Side-chain replacements in a nanobody against the zebrafish C2orf76 homolog

The target was the UPF0538 protein C2orf76 homolog from Danio rerio.

Target sequence: MMCDRAVLTVRLVRSFEHRNFKPLVFKDVNLDQTVDEFISFVKQDISVRAGLPPPFRKFDYDTLKIIHQAHGAKTNELVMSLEDDEKLILREGCRLRACGVANETELAFFKMTDYIKFKADPHSEW

Starting nanobody, numbered sequentially along its chain: QVQLVESGGGLVQAGGSLRLSCAASGFTVSKNFMGWYRQAPGKQRELVAAILSNGREAYADFVEGRFTISRGNAKNTVYLQMNSLSVEDTAVYYCATKTFTPGDRVDTYWGQGTQVTVSS

Predicted complex (target, then binder):
Amino acid sequence: MMCDRAVLTVRLVRSFEHRNFKPLVFKDVNLDQTVDEFISFVKQDISVRAGLPPPFRKFDYDTLKIIHQAHGAKTNELVMSLEDDEKLILREGCRLRACGVANETELAFFKMTDYIKFKADPHSEW
Amino acid sequence: QVQLVESGGGLVQAGGSLRLSCAASGFTVSKNFMGWYRQAPGKQRELVAAILSNGREAYADFVEGRFTISRGNAKNTVYLQMNSLSVEDTAVYYCATKTFTPGDRVDTYWGQGTQVTVSS
């Protein structure tokens, strides 16, 4: 349905320590697709997207986390929250809408092992 | 009162194995970030392995597949299985938990540590 389509921002996180990220905007996203289907779509887009620097194109992103919900308070901060992983990390097999994704939601797309290592010592570059 | 008590350290020959345990009280291991860190004399404390509340794990590069972090939720305990030990693994090993609160506040709670000594 046309009313189920959303605009999402996907922030590619190349490095948490160096705050090395690039936002991508996706329009007409079907929120009733699965997380797995959306990850596959984003990876395909990354492989062919013009103007994306090579370090962002050839990186093994595997995890999506909500960094800004459409109905919540907004900030212009670039730092991803380290809290609420159970609630905000999108679960495999879940549909985007059921995982809390809505129109104008911002998502971080990153490598899980990098995220865990960053949480282990989040202040080393701050 | 958060408390973490490490055990299982000792003297072992190179190529050997040890299993470290971290008994936790005052919080639930399965609902929190848990990490193993180590500190050799004259060096800074460094991450060895960590496990998130969702069960996902990460390891420092120097581990090279030799160590495994795990949880015993019924015993509220975190483990580090260390295999193929070398002299470079000699250090005091610490268990830690971290809490992440709104406003980017991160609090870390440490155990007392357990000595691992690897002889050649």
């Amino acid at each position: 349905m046309m009313c189920d389509r959303a605009v999402l921002t996907v922030r590619l996180v190349r490095s948490f320590e160096h705050r090395n990220f690039k936002p991508l905007v996706f329009k007409d996203v079907n929120l009733d697709q699965t997380v797995d289907e959306f990850i596959s779509f984003v990876k395909q887009d990354i492989s062919v997207r013009a103007g994306l620097p090579p370090p962002f194109r050839k990186f093994d992103y595997d995890t999506l986390k909500i960094i800004h919900q459409a109905h919540g308070a907004k900030t212009n901060e670039l730092v991803m929250s380290l809290e609420d992983d159970e609630k905000l990390i999108l679960r495999e097999g879940c549909r985007l809408r059921a995982c809390g994704v809505a129109n104008e939601t911002e998502l971080a797309f990153f490598k899980m092992t990098d995220y865990i290592k960053f949480k282990a010592d989040p202040h080393s570059e701050w | 009162q958060v408390q973490l008590v490490e055990s299982g350290g000792g003297l072992v020959q190179a190529g050997g194995s040890l299993r470290l345990s971290c008994a936790a009280s005052g919080f639930t291991v399965s609902k929190n970030f848990m990490g193993w860190y180590r500190q050799a004399p004259g060096k800074q404390r460094e991450l060895v392995a960590a496990i998130l509340s969702n069960g996902r794990e990460a390891y420092a590069d120097f581990v090279e597949g030799r160590f495994t972090i795990s949880r015993g939720n019924a015993k509220n305990t975190v483990y580090l299985q260390m295999n193929s030990l070398s002299v470079e693994d000699t250090a005091v090993y610490y268990c830690a938990t971290k809490t992440f609160t709104p406003g980017d506040r991160v609090d870390t709670y440490w155990g007392q540590g357990t000595q691992v000594t690897v002889s050649s």

All structures and outcomes here were predicted rather than measured, and real binding may differ.

The first candidate changed the binder's glutamate 57 to proline in CDR2 and lysine 98 to tryptophan in CDR3, and ranked far lower than the start, which remained the incumbent. Glu57 had only grazed the target, whereas Lys98 had rested on target Ala120 and hydrogen-bonded to its backbone. No reliable pose emerged, so neither replacement could be singled out.

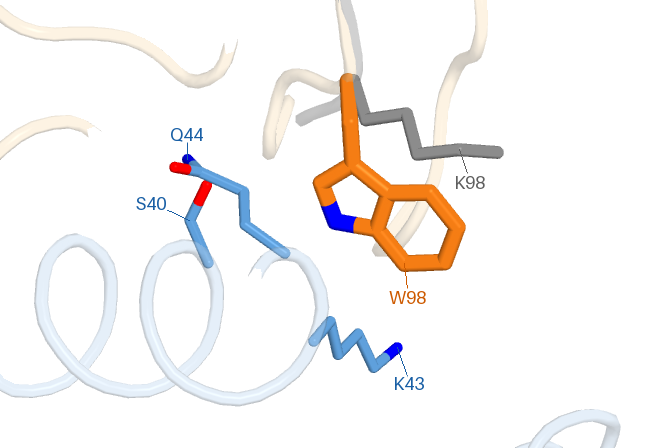
Lysine 98 to tryptophan, with the old binder laid onto the new pose, shows the old side chain in gray, the new in orange and target Ser40, Lys43 and Gln44 in blue. Here and below, any dashes link polar atoms that lie close in one sampled model; a bond that most other predictions lack is treated as absent in the text.

Changing serine 53 to arginine, glutamate 57 to tryptophan and lysine 98 to aspartate was strongly disfavored by the calculation. Binder Ser53 and Lys98 had formed hydrogen bonds to target Glu86 and the Ala120 backbone, respectively. Losing those donors may have mattered, but the new complex was too uncertain to interpret.

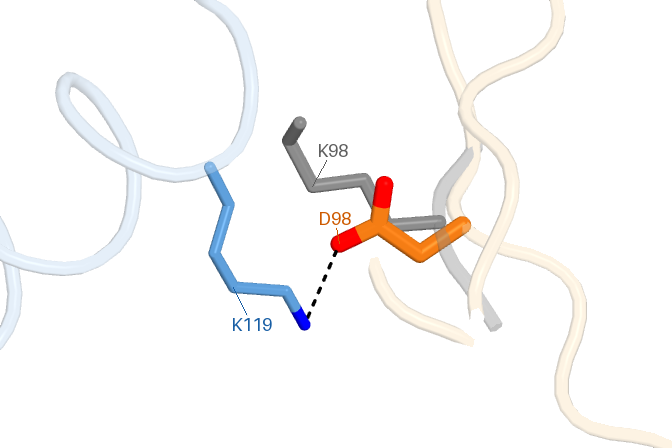
Lysine 98 to aspartate appears with target Lys119, the old binder overlaid on the new pose.

Arginine 56 to tyrosine, alone in CDR2, ranked lower. Both side chains lay against target Met112. Elsewhere, binder Ala58 lost contact with target Lys117 and binder Phe100 with target Glu83. Gains such as a backbone hydrogen bond from binder Thr101 to Glu83 apparently did not compensate.

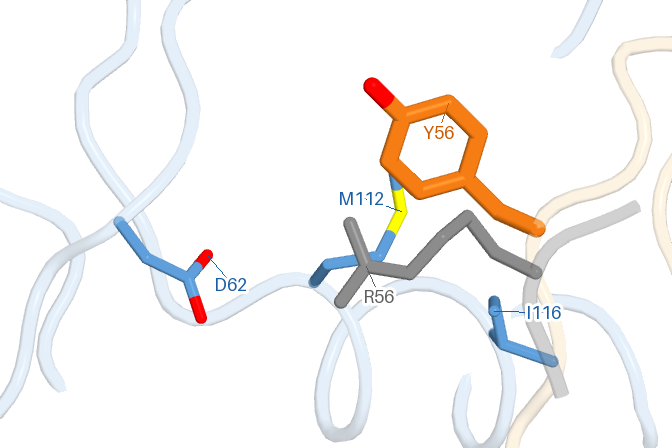
Arginine 56 to tyrosine is shown with target Asp62, Met112 and Ile116.

A CDR3 candidate combined phenylalanine 100 to isoleucine, proline 102 to histidine and valine 106 to serine, and was predicted to diminish binding greatly. In the incumbent, Phe100 had covered target Leu82, Glu83 and Lys119, Pro102 had met target Glu83, and Val106 had met target Pro122. Disturbing so much nonpolar packing was a plausible cause, though no dependable pose supported that reading.

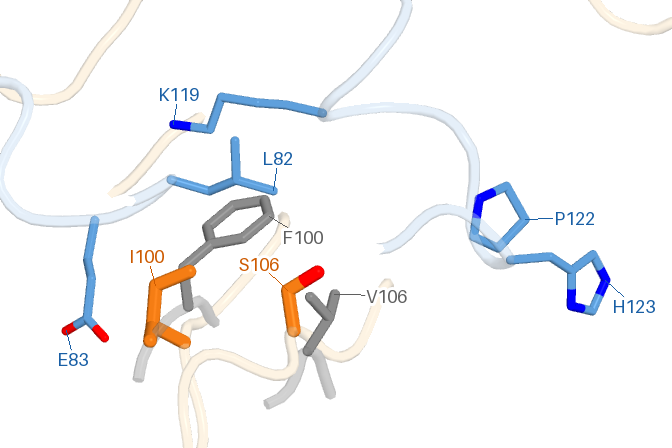
Phenylalanine 100 to isoleucine and valine 106 to serine appear with target Leu82, Glu83, Lys119 and Pro122.

The calculation disfavored alanine 58 to tryptophan paired with phenylalanine 100 to glutamine. Binder Trp58 kept alanine's partners on the target helix, Thr113, Ile116 and Lys117, and binder Gln100 made hydrogen bonds to target Leu82 and Glu83. However, Lys117 lost its contacts with binder Leu47, Tyr59 and Asp61, including a salt bridge, perhaps because the large indole crowded that region.

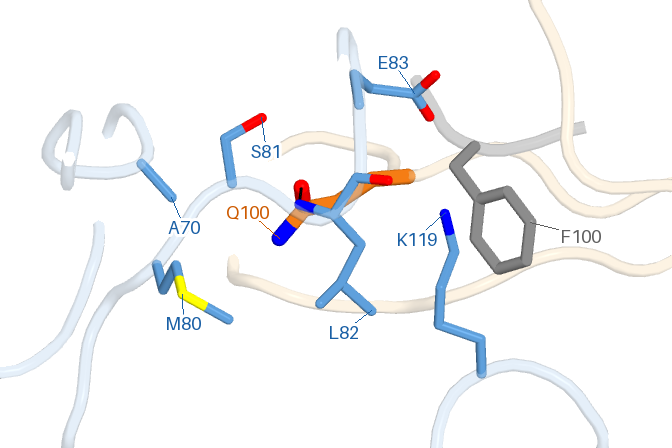
Phenylalanine 100 to glutamine is shown with target Ser81, Leu82, Glu83 and Lys119.

With tyrosine 59 to tryptophan in CDR2, the design ranked far lower. Binder Tyr59 had hydrogen-bonded through its backbone to target Lys117, which Trp59 scarcely reached, and neighboring Ala58 also lost that lysine. A side-chain replacement can cost a backbone bond, here possibly because the larger ring shifted the main chain.

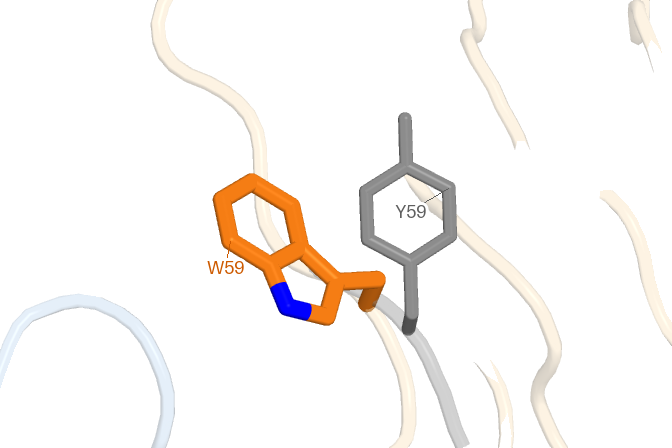
Tyrosine 59 to tryptophan is shown with no target residue near enough to draw.

Arginine 56 to tyrosine together with aspartate 104 to glycine was predicted to diminish binding. Binder Tyr56 again preserved the contact with target Met112, and position 104 in CDR3 stayed peripheral. Packing was lost between the binder's framework and the target helix, Tyr37 on Ala120 and Leu47 on Lys117, and between binder Phe100 and target Glu83.

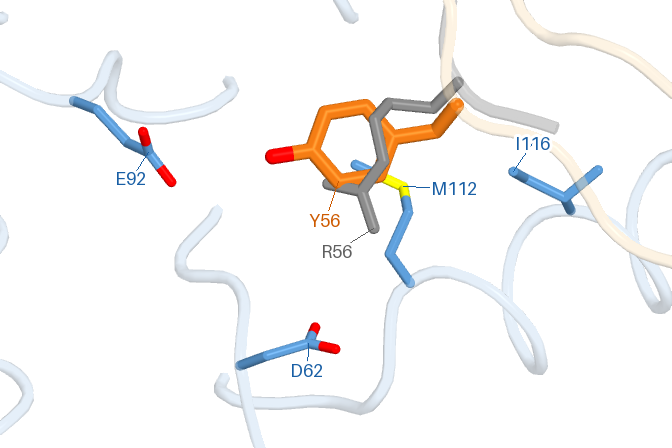
Arginine 56 to tyrosine appears with target Asp62, Glu92, Met112 and Ile116.

Serine 53 to tyrosine, lysine 98 to valine and aspartate 104 to tyrosine were, as a group, heavily disfavored by the calculation. As in the second candidate, the side chains that bonded to target Glu86 and Ala120 were replaced together, and the binder could not be placed with confidence. Their separate importance remained unresolved.

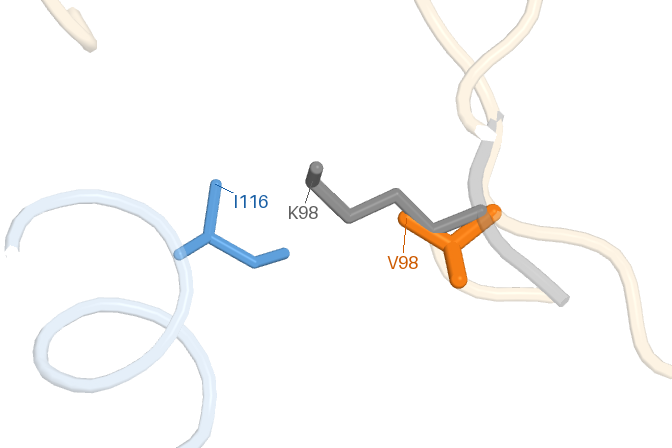
Lysine 98 to valine appears with target Ile116, the old binder overlaid on the new pose.

Arginine 56 to asparagine ranked higher and became the incumbent. Binder Asn56 lay against target Met112 just as arginine had, so the contacts did not explain the gain. A short, neutral amide may have been easier to accommodate there than a long, flexible cation.

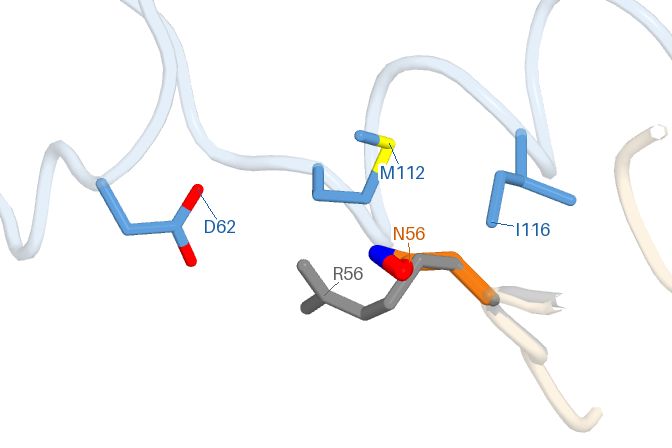
Arginine 56 to asparagine is shown with target Asp62, Met112 and Ile116.

Asparagine 56 to tyrosine with glutamate 57 to threonine ranked about level with the incumbent, which was retained. Binder position 56 still met target Met112, position 57 stayed marginal, and binder Lys98 gained a salt bridge to target Glu125. Since tyrosine alone had ranked below arginine, Thr57 may have offset its cost.

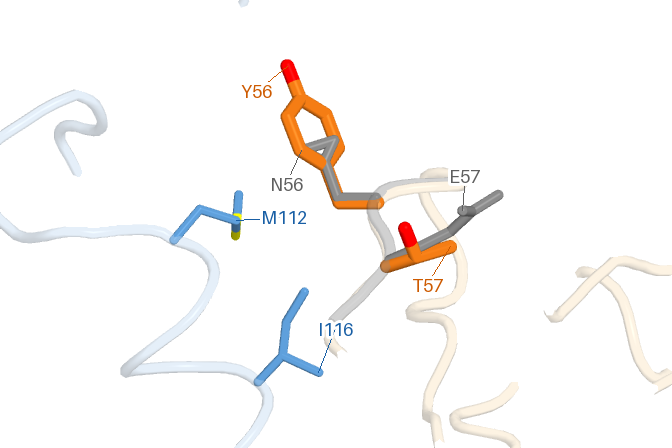
Asparagine 56 to tyrosine and glutamate 57 to threonine appear with target Met112 and Ile116.

Valine 106 to leucine in CDR3 was disfavored by the calculation. The side chain traded target Pro122 for Leu82, while binder Leu52 lost target Lys119 and binder Ala58 lost target Thr113 and Lys117. Leucine's longer reach may have eased CDR2 away from the target helix.

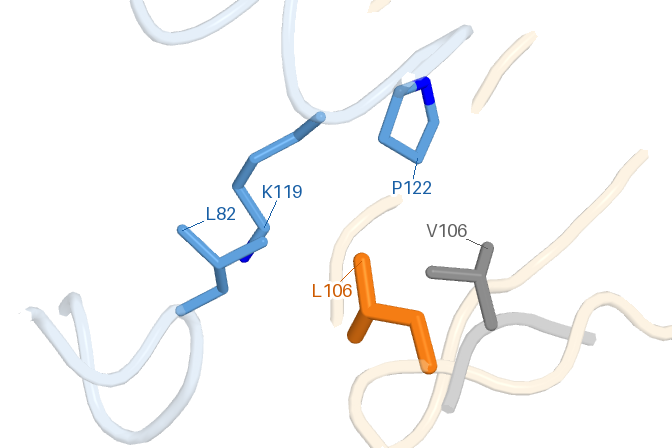
Valine 106 to leucine is shown with target Leu82, Lys119 and Pro122.

The candidate carrying asparagine 56 to tryptophan and alanine 58 to asparagine ranked far lower. The outgoing residues had fitted against the target helix at Met112, Thr113, Ile116 and Lys117. Added bulk might have spoiled that fit, but the prediction gave no trustworthy arrangement to inspect.

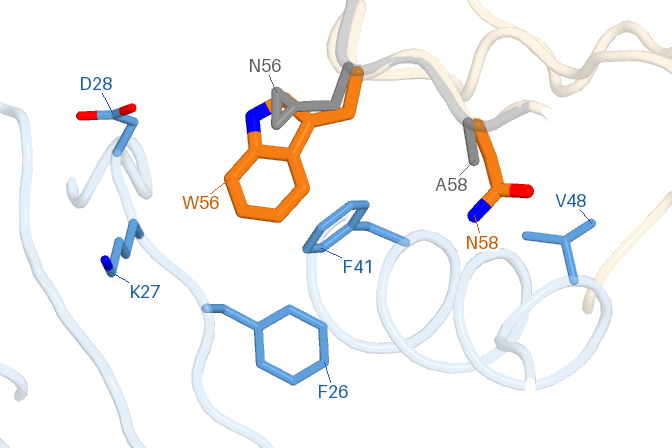
Asparagine 56 to tryptophan and alanine 58 to asparagine appear with target Phe26, Lys27, Asp28 and Phe41, the old binder overlaid on the new pose.

Leucine 52 to aspartate with proline 102 to arginine was predicted to boost binding, and both were carried forward. Binder Leu52 had touched target Met112, Ile116 and Lys119. Aspartate kept only Ile116, against which binder Phe33 and Asn56 now also settled. In CDR3, Arg102 made a backbone hydrogen bond to target Glu83, where proline had simply packed. Proline lacks a backbone NH, so supplying one may have helped, although neither replacement was tested alone.

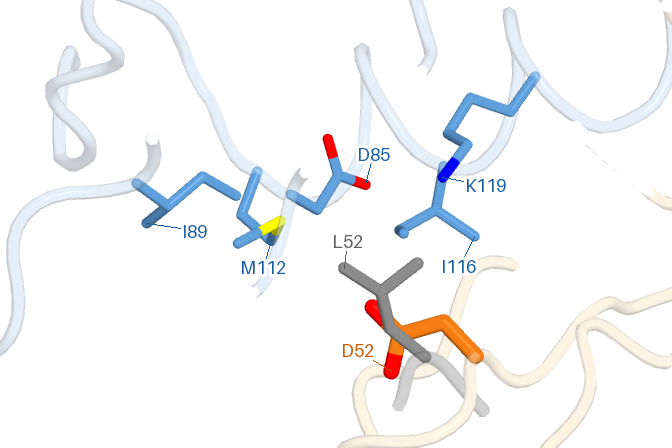
Leucine 52 to aspartate is shown with target Asp85, Met112, Ile116 and Lys119.

Alanine 50 to valine, lysine 98 to phenylalanine and aspartate 104 to threonine together ranked lower than this new incumbent. Binder Val50 pressed more fully on target Ile116 and Ala120, binder Phe98 reached target Lys119 as well as Ala120, and binder Thr104 had no stable partner. Yet binder Asp52 and Asn56 lost Ile116, and binder Leu47 lost target Lys117. The added hydrophobic bulk seemed to displace existing packing.

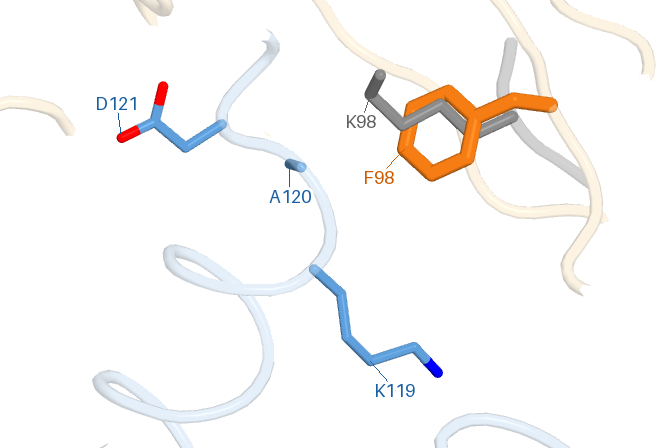
Lysine 98 to phenylalanine appears with target Lys119, Ala120 and Asp121.

Threonine 101 to aspartate in CDR3 was predicted to diminish binding. Threonine had only brushed target Glu83, whereas aspartate put a negative charge beside that carboxylate. Repulsion, along with loss of the bond between binder Tyr59 and target Lys117, probably outweighed a new salt bridge from binder Arg102 to target Asp84.

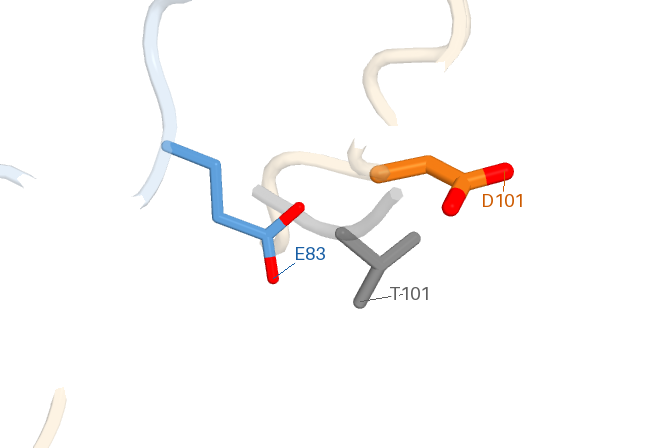
Threonine 101 to aspartate is shown with target Glu83.

Asparagine 54 to leucine, threonine 101 to tyrosine and valine 106 to isoleucine ranked slightly higher and were all kept. Binder positions 54 and 106 had lacked steady partners in the incumbent. Now Leu54 lay along target Asp85 and Glu86, and Ile106 reached target Pro122. Binder Tyr101 still only skimmed target Glu83, but neighboring Arg102 gained a salt bridge to it. The small benefit could not be assigned to any one replacement.

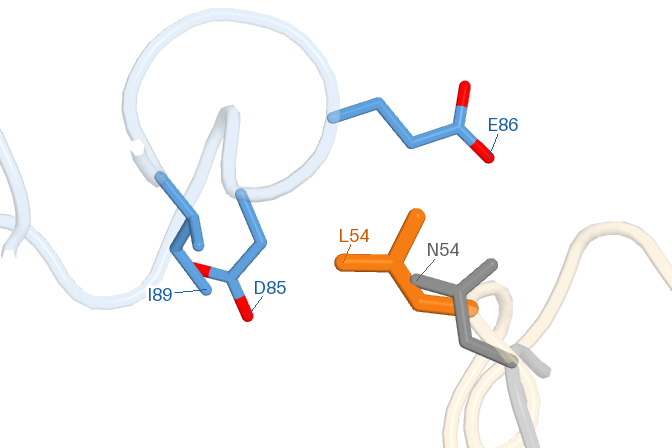
Asparagine 54 to leucine appears with target Asp85, Glu86 and Ile89.

This candidate was the best overall, ranking far higher than the start with a confidently predicted interface. It carried Asp52, Leu54, Asn56, Tyr101, Arg102 and Ile106.

Final sequence: QVQLVESGGGLVQAGGSLRLSCAASGFTVSKNFMGWYRQAPGKQRELVAAIDSLGNEAYADFVEGRFTISRGNAKNTVYLQMNSLSVEDTAVYYCATKTFYRGDRIDTYWGQGTQVTVSS

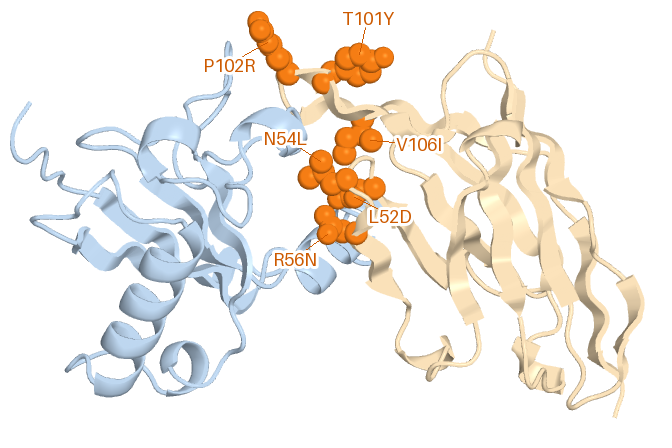
The final complex shows the target in pale blue and the binder in pale orange, with side chains that differ from the start as orange spheres.

Taken together, the predictions favored a close fit to the target helix from Met112 to Ala120. Binder Phe33, Tyr37, Leu47, a small Ala58 and the long chain of Lys98 supplied packing, while the binder's Tyr59 backbone and acidic Asp61 held target Lys117. Asparagine was preferred at binder position 56, with tyrosine matching it only alongside Thr57. Binder Asp52 was accepted together with Arg102, despite lying near the like charge of target Asp85.

At the target's acidic stretch from Glu83 to Glu86, the favored binder offered a hydrogen-bond donor at 53, nonpolar surface at 54, an aromatic ring at 100, a neutral residue at 101 and arginine at 102. A beta-branched valine or isoleucine at binder position 106 appeared to suit target Pro122. The predictions argued against tryptophan at 59, aspartate at 101 and leucine at 106 and, on the evidence of combined replacements only, against enlarging Ala58 or replacing Lys98 or Phe100. New contacts elsewhere seldom made up for those lost on the target helix.